Design review of an antibody Fv against a bacterial LAGLIDADG homing endonuclease domain-containing protein

The binder covered a largely helical surface of the target, a bacterial LAGLIDADG homing endonuclease domain-containing protein. This surface was rich in lysine and arginine, with exposed aromatic side chains and a short loop alongside.

Target sequence: MQGNKTLVNAPEDKVFWVHDGPKLRNLVDLRDLLQGLKESMFKFHVSEAKNDFANWINDVLGEAELAKKLRKIKSKRYTFKALNNYLVDHFGV

Starting Fv: VH: EVQLVQSGAEVKKPGESLKISCKGSGYSFTRYEIGWVRQMPGKGLEWMGVIYPNGSYIRYSPSFQGQVTISADKSISTAYLQWSSLKASDTAMYYCARYDNDKSSDDDILYMDVWGKGTTVTVSS VL: QSVLTQPPSASGTPGQRVTISCSGSSSDFRDYVVYWYQQLPGTAPKLFIYRNNKRASGVPDRFSGSKSGTSASLAISGLRSEDEADYYCAAESYRSDDTVFGTGTKVTVL

Folding the sequences together gives this model.
């Protein structure tokens, strides 16, 4: 297991725009969002056909391992758990 | 050794409030989810919800949403289940349980591996 | 909400094999990971089988679990009087926010 990584912020033109919600700059913003995110807003971004969070994490934040794991998950609870474990284990946050 | 120690039996009247506790020891409390399970007299196990104390994530079963409050105080390694106004139908055994995963697996699917002994709650006029 | 159905009871004489089924709706069950709990009278549930078919620490070899696409099963070979208890299946999946419990099976040793 590598040591703690530095948290990466998305460039201003590549921040994640939550449907009817805030802009996300990094993985910590996403974790903070998930606790209070309405189920309908979560399902807008995560369905059988897609995972917008995983795409952004891979393409903008460069965390391919996390993105691959999240693409298998369709529930908010397990999305939060996987994200939080990854942040604690790899970033110390 | 991993333990969950639950608070003692409660005898209450309808309309009273109640907060019962589940103290974890022998492990890193904030790394693991704690679930709550109701068992009404002579009935089966009912999942009530889950809390992840680090990060403060809480999920309630739809059947219990708005009926109870799940919380935790990570400074004393304790999870709580709370009612603002008890009903006779709340008479039951209440268990807490810790979730863990199979460390040899490459997924994070969880299961309740350690259970408290339960707290009996009796609500009667 | 998903429901895991178990037979309400099962019985056998000492030495017999008892099998307890656990089934969910056919559209969902394929994705579930199944667990089994033993609850002795007056005690908390205890994990016996996890991840469909793995025995928890200290659980005798005569307990085994299996899962197919439409159901899961707990088998008790060589039934003993101490096996008289309630048995619950439970399930988790990446598709669900909730843990789901089965309806429970009372095993009686005759």
């Amino acid at each position: 297991m590598q040591g703690n990584k530095t948290l990466v912020n998305a460039p201003e033109d590549k921040v994640f725009w939550v449907h009817d919600g805030p802009k996300l700059r990094n993985l910590v913003d996403l974790r903070d969002l998930l606790q209070g995110l309405k189920e309908s807003m979560f399902k807008f971004h995560v369905s059988e056909a897609k995972n917008d969070f995983a795409n952004w994490i891979n393409d903008v934040l460069g965390e391919a391992e996390l993105a691959k794991k999240l693409r298998k998950i369709k529930s908010k609870r397990y999305t939060f758990k996987a994200l939080n474990n990854y942040l604690v284990d790899h970033f110390g946050v | 050794e991993v333990q969950l120690v639950q608070s003692g039996a409660e005898v209450k009247k309808p309309g009273e409030s109640l907060k019962i506790s589940c103290k974890g020891s022998g492990y890193s409390f904030t790394r693991y989810e704690i679930g709550w399970v109701r068992q009404m007299p002579g009935k089966g196990l009912e999942w009530m919800g889950v809390i992840y104390p680090n990060g403060s994530y809480i999920r309630y079963s739809p059947s219990f949403q708005g009926q109870v409050t799940i919380s935790a105080d990570k400074s004393i390694s304790t999870a709580y289940l709370q009612w603002s106004s008890l009903k006779a139908s709340d008479t039951a055994m209440y268990y807490c349980a810790r979730y863990d995963n199979d460390k040899s697996s490459d997924d994070d699917i969880l299961y309740m591996d350690v259970w408290g002994k339960g707290t009996t709650v009796t609500v009667s006029s | 909400q998903s429901v895991l159905t178990q037979p309400p009871s099962a019985s056998g004489t000492p030495g017999q094999r008892v099998t307890i089924s656990c089934s969910g709706s056919s559209s969902d069950f394929r994705d579930y990971v199944v667990y089994w709990y033993q609850q002795l009278p007056g005690t908390a549930p205890k994990l016996f089988i996890y991840r469909n078919n793995k025995r928890a620490s200290g659980v005798p070899d005569r307990f085994s679990g299996s899962k197919s696409g439409t159901s899961a099963s707990l088998a008790i070979s060589g039934l003993r009087s101490e096996d008289e208890a309630d048995y619950y299946c439970a399930a988790e999946s990446y598709r669900s926010d909730d843990t789901v419990f089965g309806t429970g099976t009372k095993v009686t040793v005759l």

All structures and binding outcomes here were computational estimates, and none was measured. Numbering is sequential along each chain, without an antibody numbering scheme. Binder residues carry VH or VL, and all others belong to the target.

In the starting model, Arg77 formed salt bridges with VH Glu33 and VL Glu92 and lay against VH Val50, VH Tyr57, VH Tyr99 and VL Asp97. CDR-H2 covered Phe80, CDR-H3 met Tyr78 and Lys81, and CDR-L3 followed the loop from Ile73 to Ser75. Each mutant was made from the running best and compared with it, and its mutations were carried forward only if the prediction improved.

1. VL glutamate 92 to tryptophan, in CDR-L3, was predicted to bind far worse. The glutamate had paired with Arg77 and hydrogen-bonded to Tyr78, whereas the mutant could not be placed reliably on the target. A bulky, uncharged ring probably suited this polar site poorly.

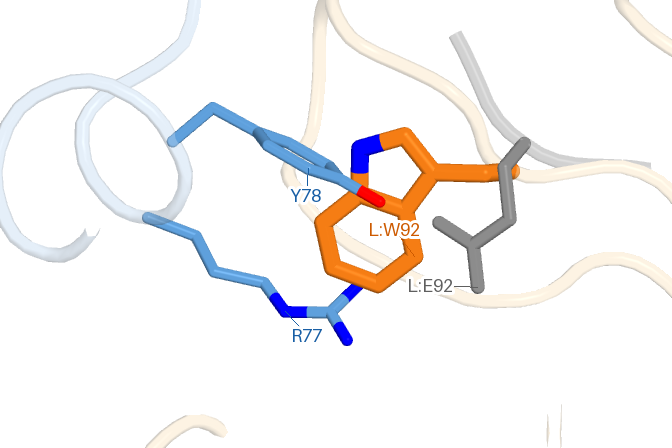
VL glutamate 92 (gray) to tryptophan (orange) beside target Arg77 and Tyr78 (blue), with the mutant laid onto the earlier pose. Throughout, dashed lines are the polar contacts of just the one model drawn; the discussion ignores those that don't recur across predictions.

2. VH tyrosine 32 to methionine, in CDR-H1, was predicted to bind far worse. The tyrosine had only grazed Lys81, and methionine made no lasting contact. Despite some gains elsewhere, backbone hydrogen bonds from VH Leu110 to Tyr78 and VL Tyr94 to Lys74 were lost, suggesting an indirect effect on how the loops sat.

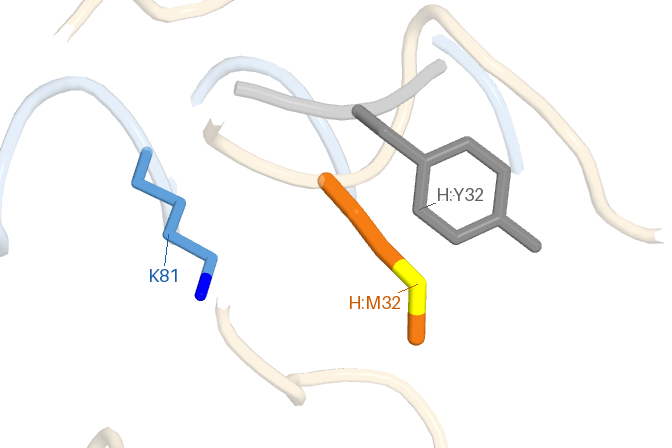
VH tyrosine 32 to methionine, with target Lys81.

3. The mutant combining VH isoleucine 58 to valine and VH aspartate 108 to arginine was predicted to bind worse. VH position 58, in CDR-H2, had no stable contact either way. In CDR-H3, a salt bridge to Lys69 gave way to an arginine that merely brushed Lys72, Ile73 and Tyr78. Reversing the charge near lysines was a plausible cause, though it was not tested alone.

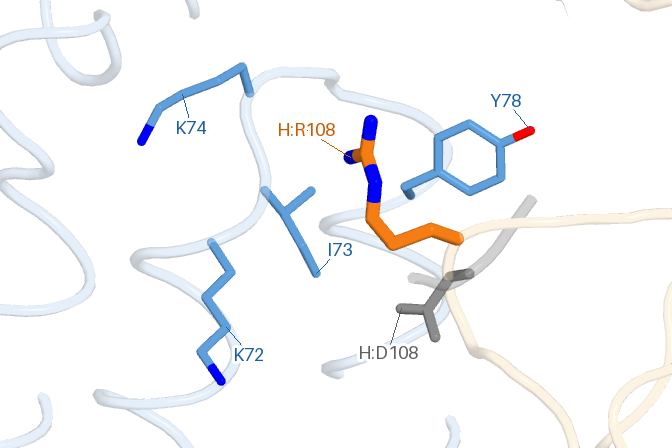
VH aspartate 108 to arginine near target Lys72, Ile73, Lys74 and Tyr78, with the old binder laid onto the new pose.

4. Together, VH glutamate 33 to glutamine, VH aspartate 108 to phenylalanine and VL glutamate 92 to aspartate were predicted to bind worse. VL Asp92 kept the bonds to Arg77 and Tyr78. However, VH Gln33 in CDR-H1 offered Arg77 a hydrogen bond in place of a salt bridge, and VH Phe108 lost hold of Lys69. Removing acids from opposite a basic surface may have been the cost.

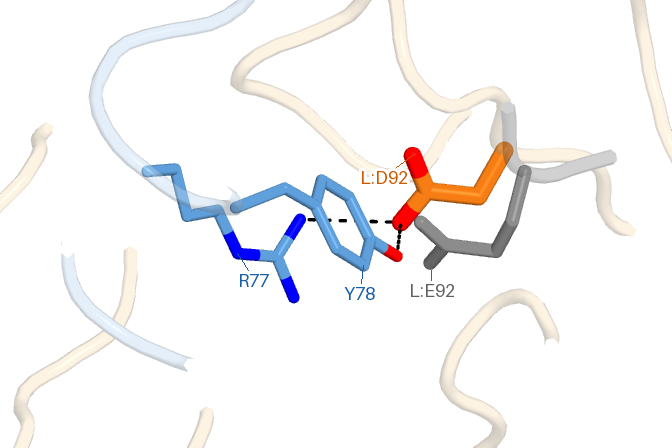
VL glutamate 92 to aspartate, with target Arg77 and Tyr78.

5. With VH asparagine 54 to phenylalanine, VL tyrosine 94 to leucine and VL arginine 95 to serine, the Fv was predicted to bind better and became the running best. In CDR-H2, VH Phe54 rested against target Arg31 and Asn84, where asparagine had hardly reached Asn84. VL Leu94 preserved the tyrosine's contacts and added a backbone hydrogen bond to Ser75. VL Ser95 gave up a salt bridge to Glu48 but stayed against Lys74. Added packing and less positive charge could both have helped.

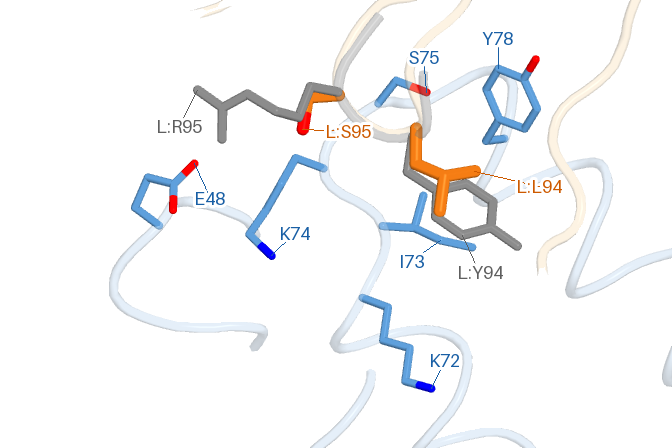
VL tyrosine 94 to leucine and VL arginine 95 to serine, with target Glu48, Lys72 through Ser75, and Tyr78.

6. Pairing VL leucine 94 to isoleucine with VL serine 96 to arginine gave a mutant predicted to bind far worse. VL Ile94 still touched Ile73 and Tyr78 but lost its backbone hydrogen bonds to Lys74 and Ser75, although the VL Arg96 backbone bonded to Ser75. Branching close to the backbone, or the added positive charge, may have disturbed the fit of CDR-L3.

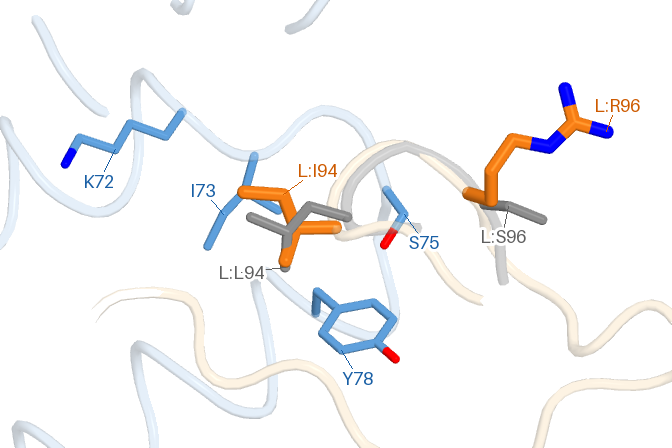
VL leucine 94 to isoleucine and VL serine 96 to arginine, with target Lys72, Ile73, Ser75 and Tyr78.

7. VH arginine 31 to leucine, in CDR-H1, was predicted to bind worse. Both residues made the same backbone hydrogen bond to Lys81, so the immediate contacts did not explain the result. The arginine had paired with Asp89 in the starting model, hinting that its charge was useful here.

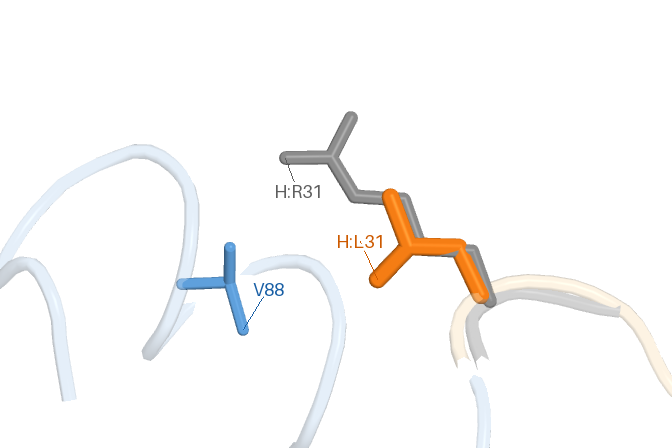
VH arginine 31 to leucine, with target Val88.

8. Changing VH valine 50 to methionine, in CDR-H2, led to far worse predicted binding. Valine had lightly touched Arg77, while methionine found no stable partner, and VL Leu94 lost its contact with Ile73 and its backbone pairing with Lys74 and Ser75. The longer side chain may have crowded the centre of the site and shifted the target.

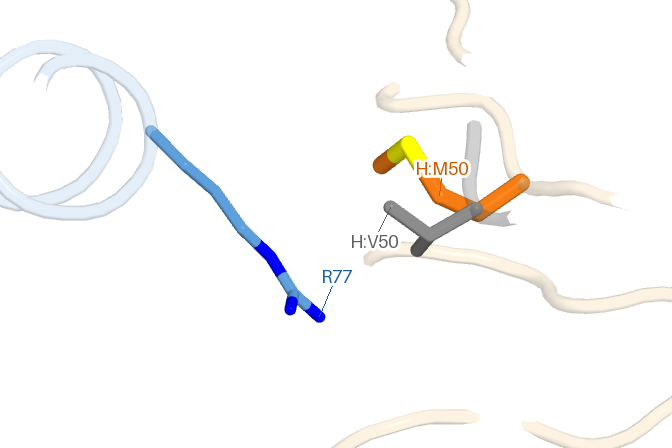
VH valine 50 to methionine, with target Arg77.

9. A mutant carrying VH tyrosine 52 to leucine, VH tyrosine 57 to threonine and VH tyrosine 99 to phenylalanine was predicted to bind far worse. VH Leu52 kept Phe80 but lost Lys81 and Asn84. VH Thr57 bonded to the Gln35 backbone, giving up the ring's contacts with Lys76, Arg77 and Phe80 and a hydrogen bond to the Arg77 backbone. VH position 99, in CDR-H3, skimmed Arg77 as before. Lost aromatic packing may have contributed, but no mutation was isolated.

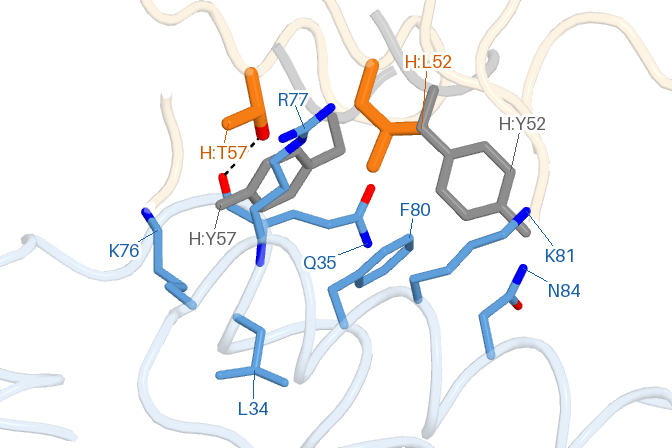
VH tyrosine 57 to threonine and VH tyrosine 52 to leucine, with target residues including Gln35, Arg77, Phe80 and Asn84.

10. VL threonine 99 to glutamate, in CDR-L3, was predicted to bind far worse. Threonine had been at the fringe of Arg77, and the mutant gave no trustworthy complex. With acids already surrounding that arginine, another may have brought repulsion or crowding.

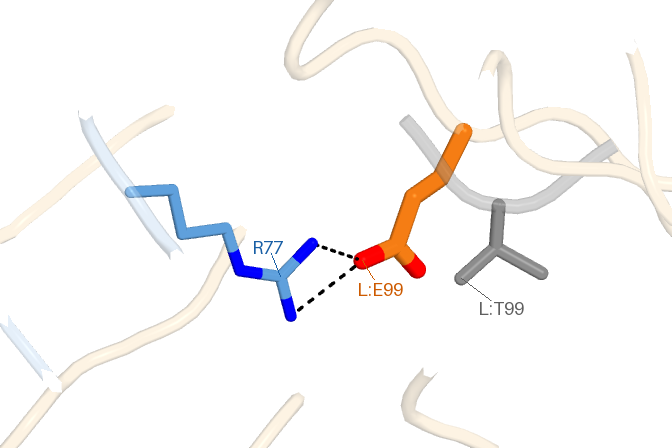
VL threonine 99 to glutamate, with target Arg77.

11. For VH leucine 110 to proline with VL serine 95 to glycine, predicted binding was worse. The CDR-H3 proline still touched Tyr78 but lost Lys81 and the backbone hydrogen bond to Tyr78, consistent with its lack of an amide hydrogen. VL Gly95 retained only faint contact with Lys74 and Ser75. Either mutation could have been responsible.

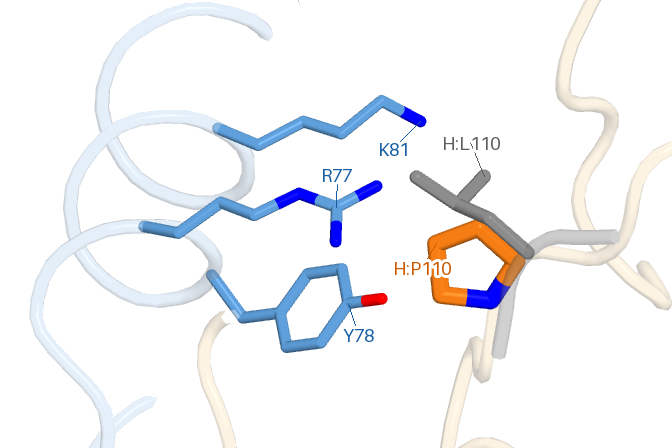
VH leucine 110 to proline, with target Arg77, Tyr78 and Lys81.

12. VL serine 93 to glutamate produced a mutant predicted to bind far worse. Serine had scarcely met Tyr78, and no dependable bound arrangement emerged for the mutant. The contacts gave no explanation, though a larger, charged neighbour for VL Glu92 might have distorted CDR-L3.

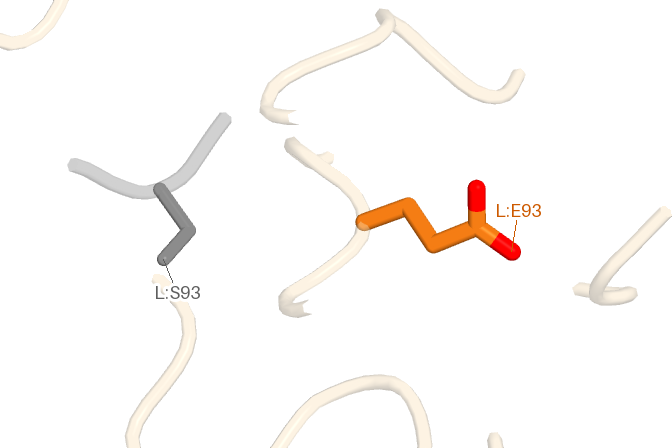
VL serine 93 to glutamate, laid onto the earlier pose, with no target residue near enough to be drawn.

13. VH tyrosine 52 to asparagine was predicted to bind better and was carried forward. Asparagine stayed against Phe80 but gave up the tyrosine's contacts with Lys81 and Asn84. Meanwhile VH Arg31 met Val88, VH Val50 closed on Arg77, and VH Asn101 hydrogen-bonded to Asn85. A small polar residue may have let its neighbours settle. The ring at this position was thus dispensable, and its loss alone was unlikely to explain mutant 9.

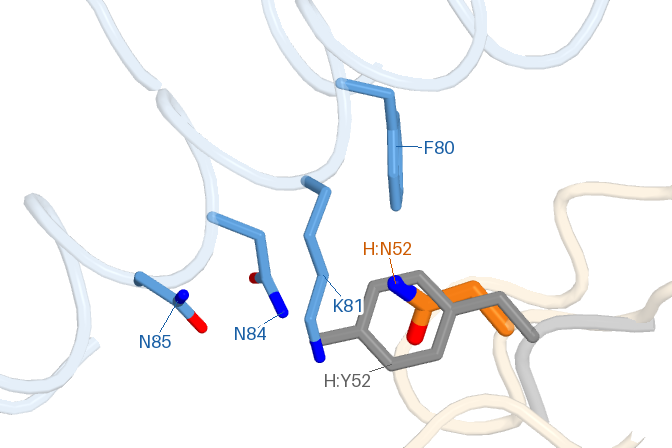
VH tyrosine 52 to asparagine, with target Phe80, Lys81, Asn84 and Asn85.

14. Combining VH tyrosine 57 to alanine with VH asparagine 101 to glutamate made predicted binding worse. Alanine touched only Gln35, whereas tyrosine had spanned Leu34, Lys76, Arg77 and Phe80 and bonded to the Arg77 backbone. VH Glu101, in CDR-H3, kept the hydrogen bond to Asn85. The contacts pointed toward the missing ring, but an effect of the new charge could not be excluded.

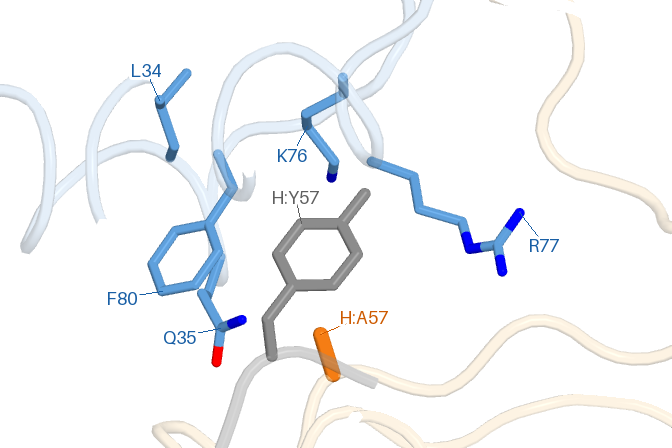
VH tyrosine 57 to alanine, with target Leu34, Gln35, Lys76, Arg77 and Phe80.

15. The mutant with VH serine 56 to threonine, VH leucine 110 to arginine and VL serine 96 to arginine was predicted to bind far worse. The leucine had lain against Lys81, and both serines had been marginal to the interface. The new complex was too uncertain to interpret, although arginines facing so basic a surface may have been repelled.

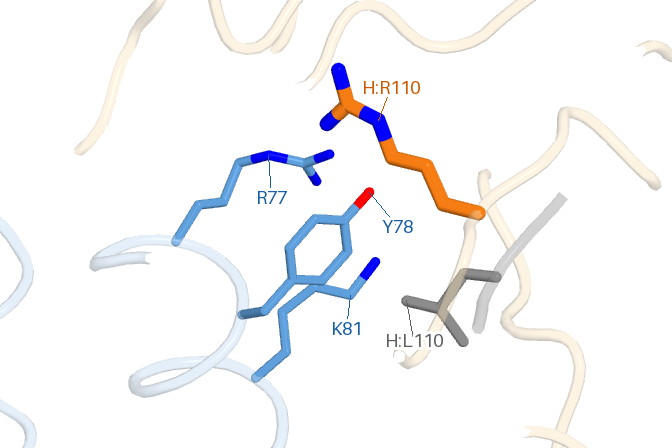
VH leucine 110 to arginine, with target Arg77, Tyr78 and Lys81.

16. VH arginine 31 to threonine, VH serine 56 to glycine and VH tyrosine 99 to phenylalanine were together predicted to bind far worse. VH Thr31 made a backbone hydrogen bond to Lys81 but lost Val88 and the salt bridge to Asp89. VH Gly56, in CDR-H2, remained marginal to Gln35, and VH Phe99 loosened from Arg77. VH Tyr57 also lost its bond to the Arg77 backbone. The decline could not be assigned to any one mutation.

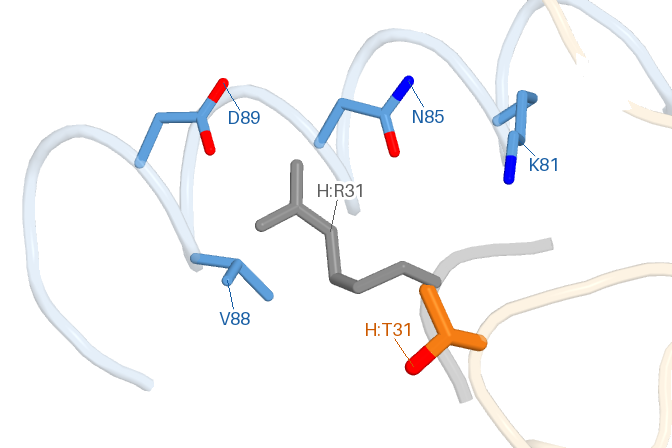
VH arginine 31 to threonine, with target Lys81, Asn85, Val88 and Asp89.

17. With VH tyrosine 32 to histidine and VL serine 95 to asparagine, the Fv was predicted to bind better and became the running best. VL Asn95 stayed against Lys74 and added a hydrogen bond to its backbone, while VH His32 only grazed Lys81. VL Leu94 gained a backbone bond to Ser75, though bonds from VH Asn101 to Asn85 and VL Asp97 to Ser75 disappeared. A closer fit to the target loop was plausible, but the histidine, which kept a ring where methionine had not, may also have contributed.

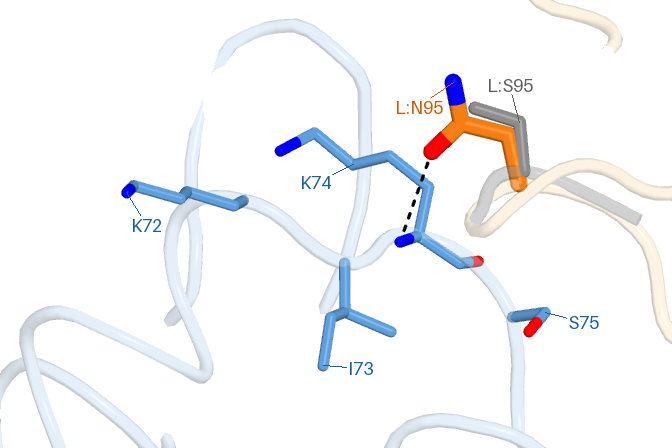
VL serine 95 to asparagine, with target Lys72, Ile73, Lys74 and Ser75.

Mutant 17 was the best design overall, with a confidently modelled interface, and was predicted to bind far better than the starting Fv. It differed from the start by VH His32, VH Asn52, VH Phe54, VL Leu94 and VL Asn95.

Final Fv: VH: EVQLVQSGAEVKKPGESLKISCKGSGYSFTRHEIGWVRQMPGKGLEWMGVINPFGSYIRYSPSFQGQVTISADKSISTAYLQWSSLKASDTAMYYCARYDNDKSSDDDILYMDVWGKGTTVTVSS VL: QSVLTQPPSASGTPGQRVTISCSGSSSDFRDYVVYWYQQLPGTAPKLFIYRNNKRASGVPDRFSGSKSGTSASLAISGLRSEDEADYYCAAESLNSDDTVFGTGTKVTVL

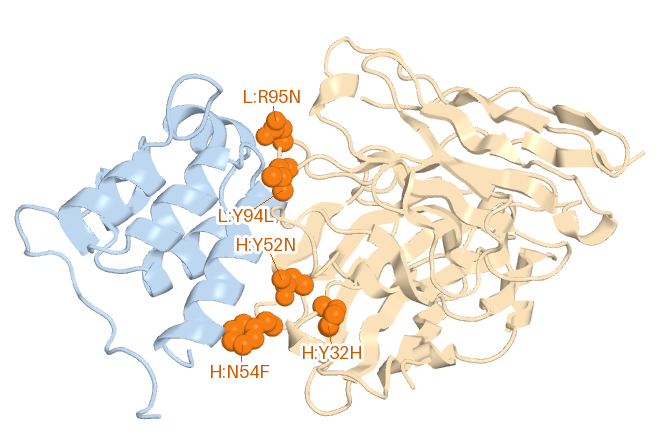
The final complex, with the target in pale blue, the binder in pale orange and the side chains that differ from the start as orange spheres.

The predictions favored a binder built around target Arg77, with acids at VH 33 and VL 92, a compact valine at VH 50, and tyrosines at VH 57 and VH 99. Around that centre, they favored leucine at VH 110 against Tyr78 and Lys81, aspartate at VH 108 facing Lys69, and arginine at VH 31 near Asp89. The best design also had a ring at VH 32, a small polar residue at VH 52 and phenylalanine at VH 54, which reached target Arg31, Asn84, Val88 and Val93. Leucine at VL 94 and asparagine at VL 95 held the backbone of the target loop. Among these positions, only VH 31, 32, 50 and 52 and VL 92 were mutated alone, so the other preferences were less certain.

The predictions disfavored tryptophan at VL 92, methionine at VH 32 or VH 50, and combinations that removed the VH 57 ring, broke backbone hydrogen bonds from VL 94 or VH 110, or put arginine into CDR-H3 or CDR-L3. They also disfavored glutamate at VL 93 and VL 99, so even against this basic surface they supported keeping well-placed acids over simply adding more.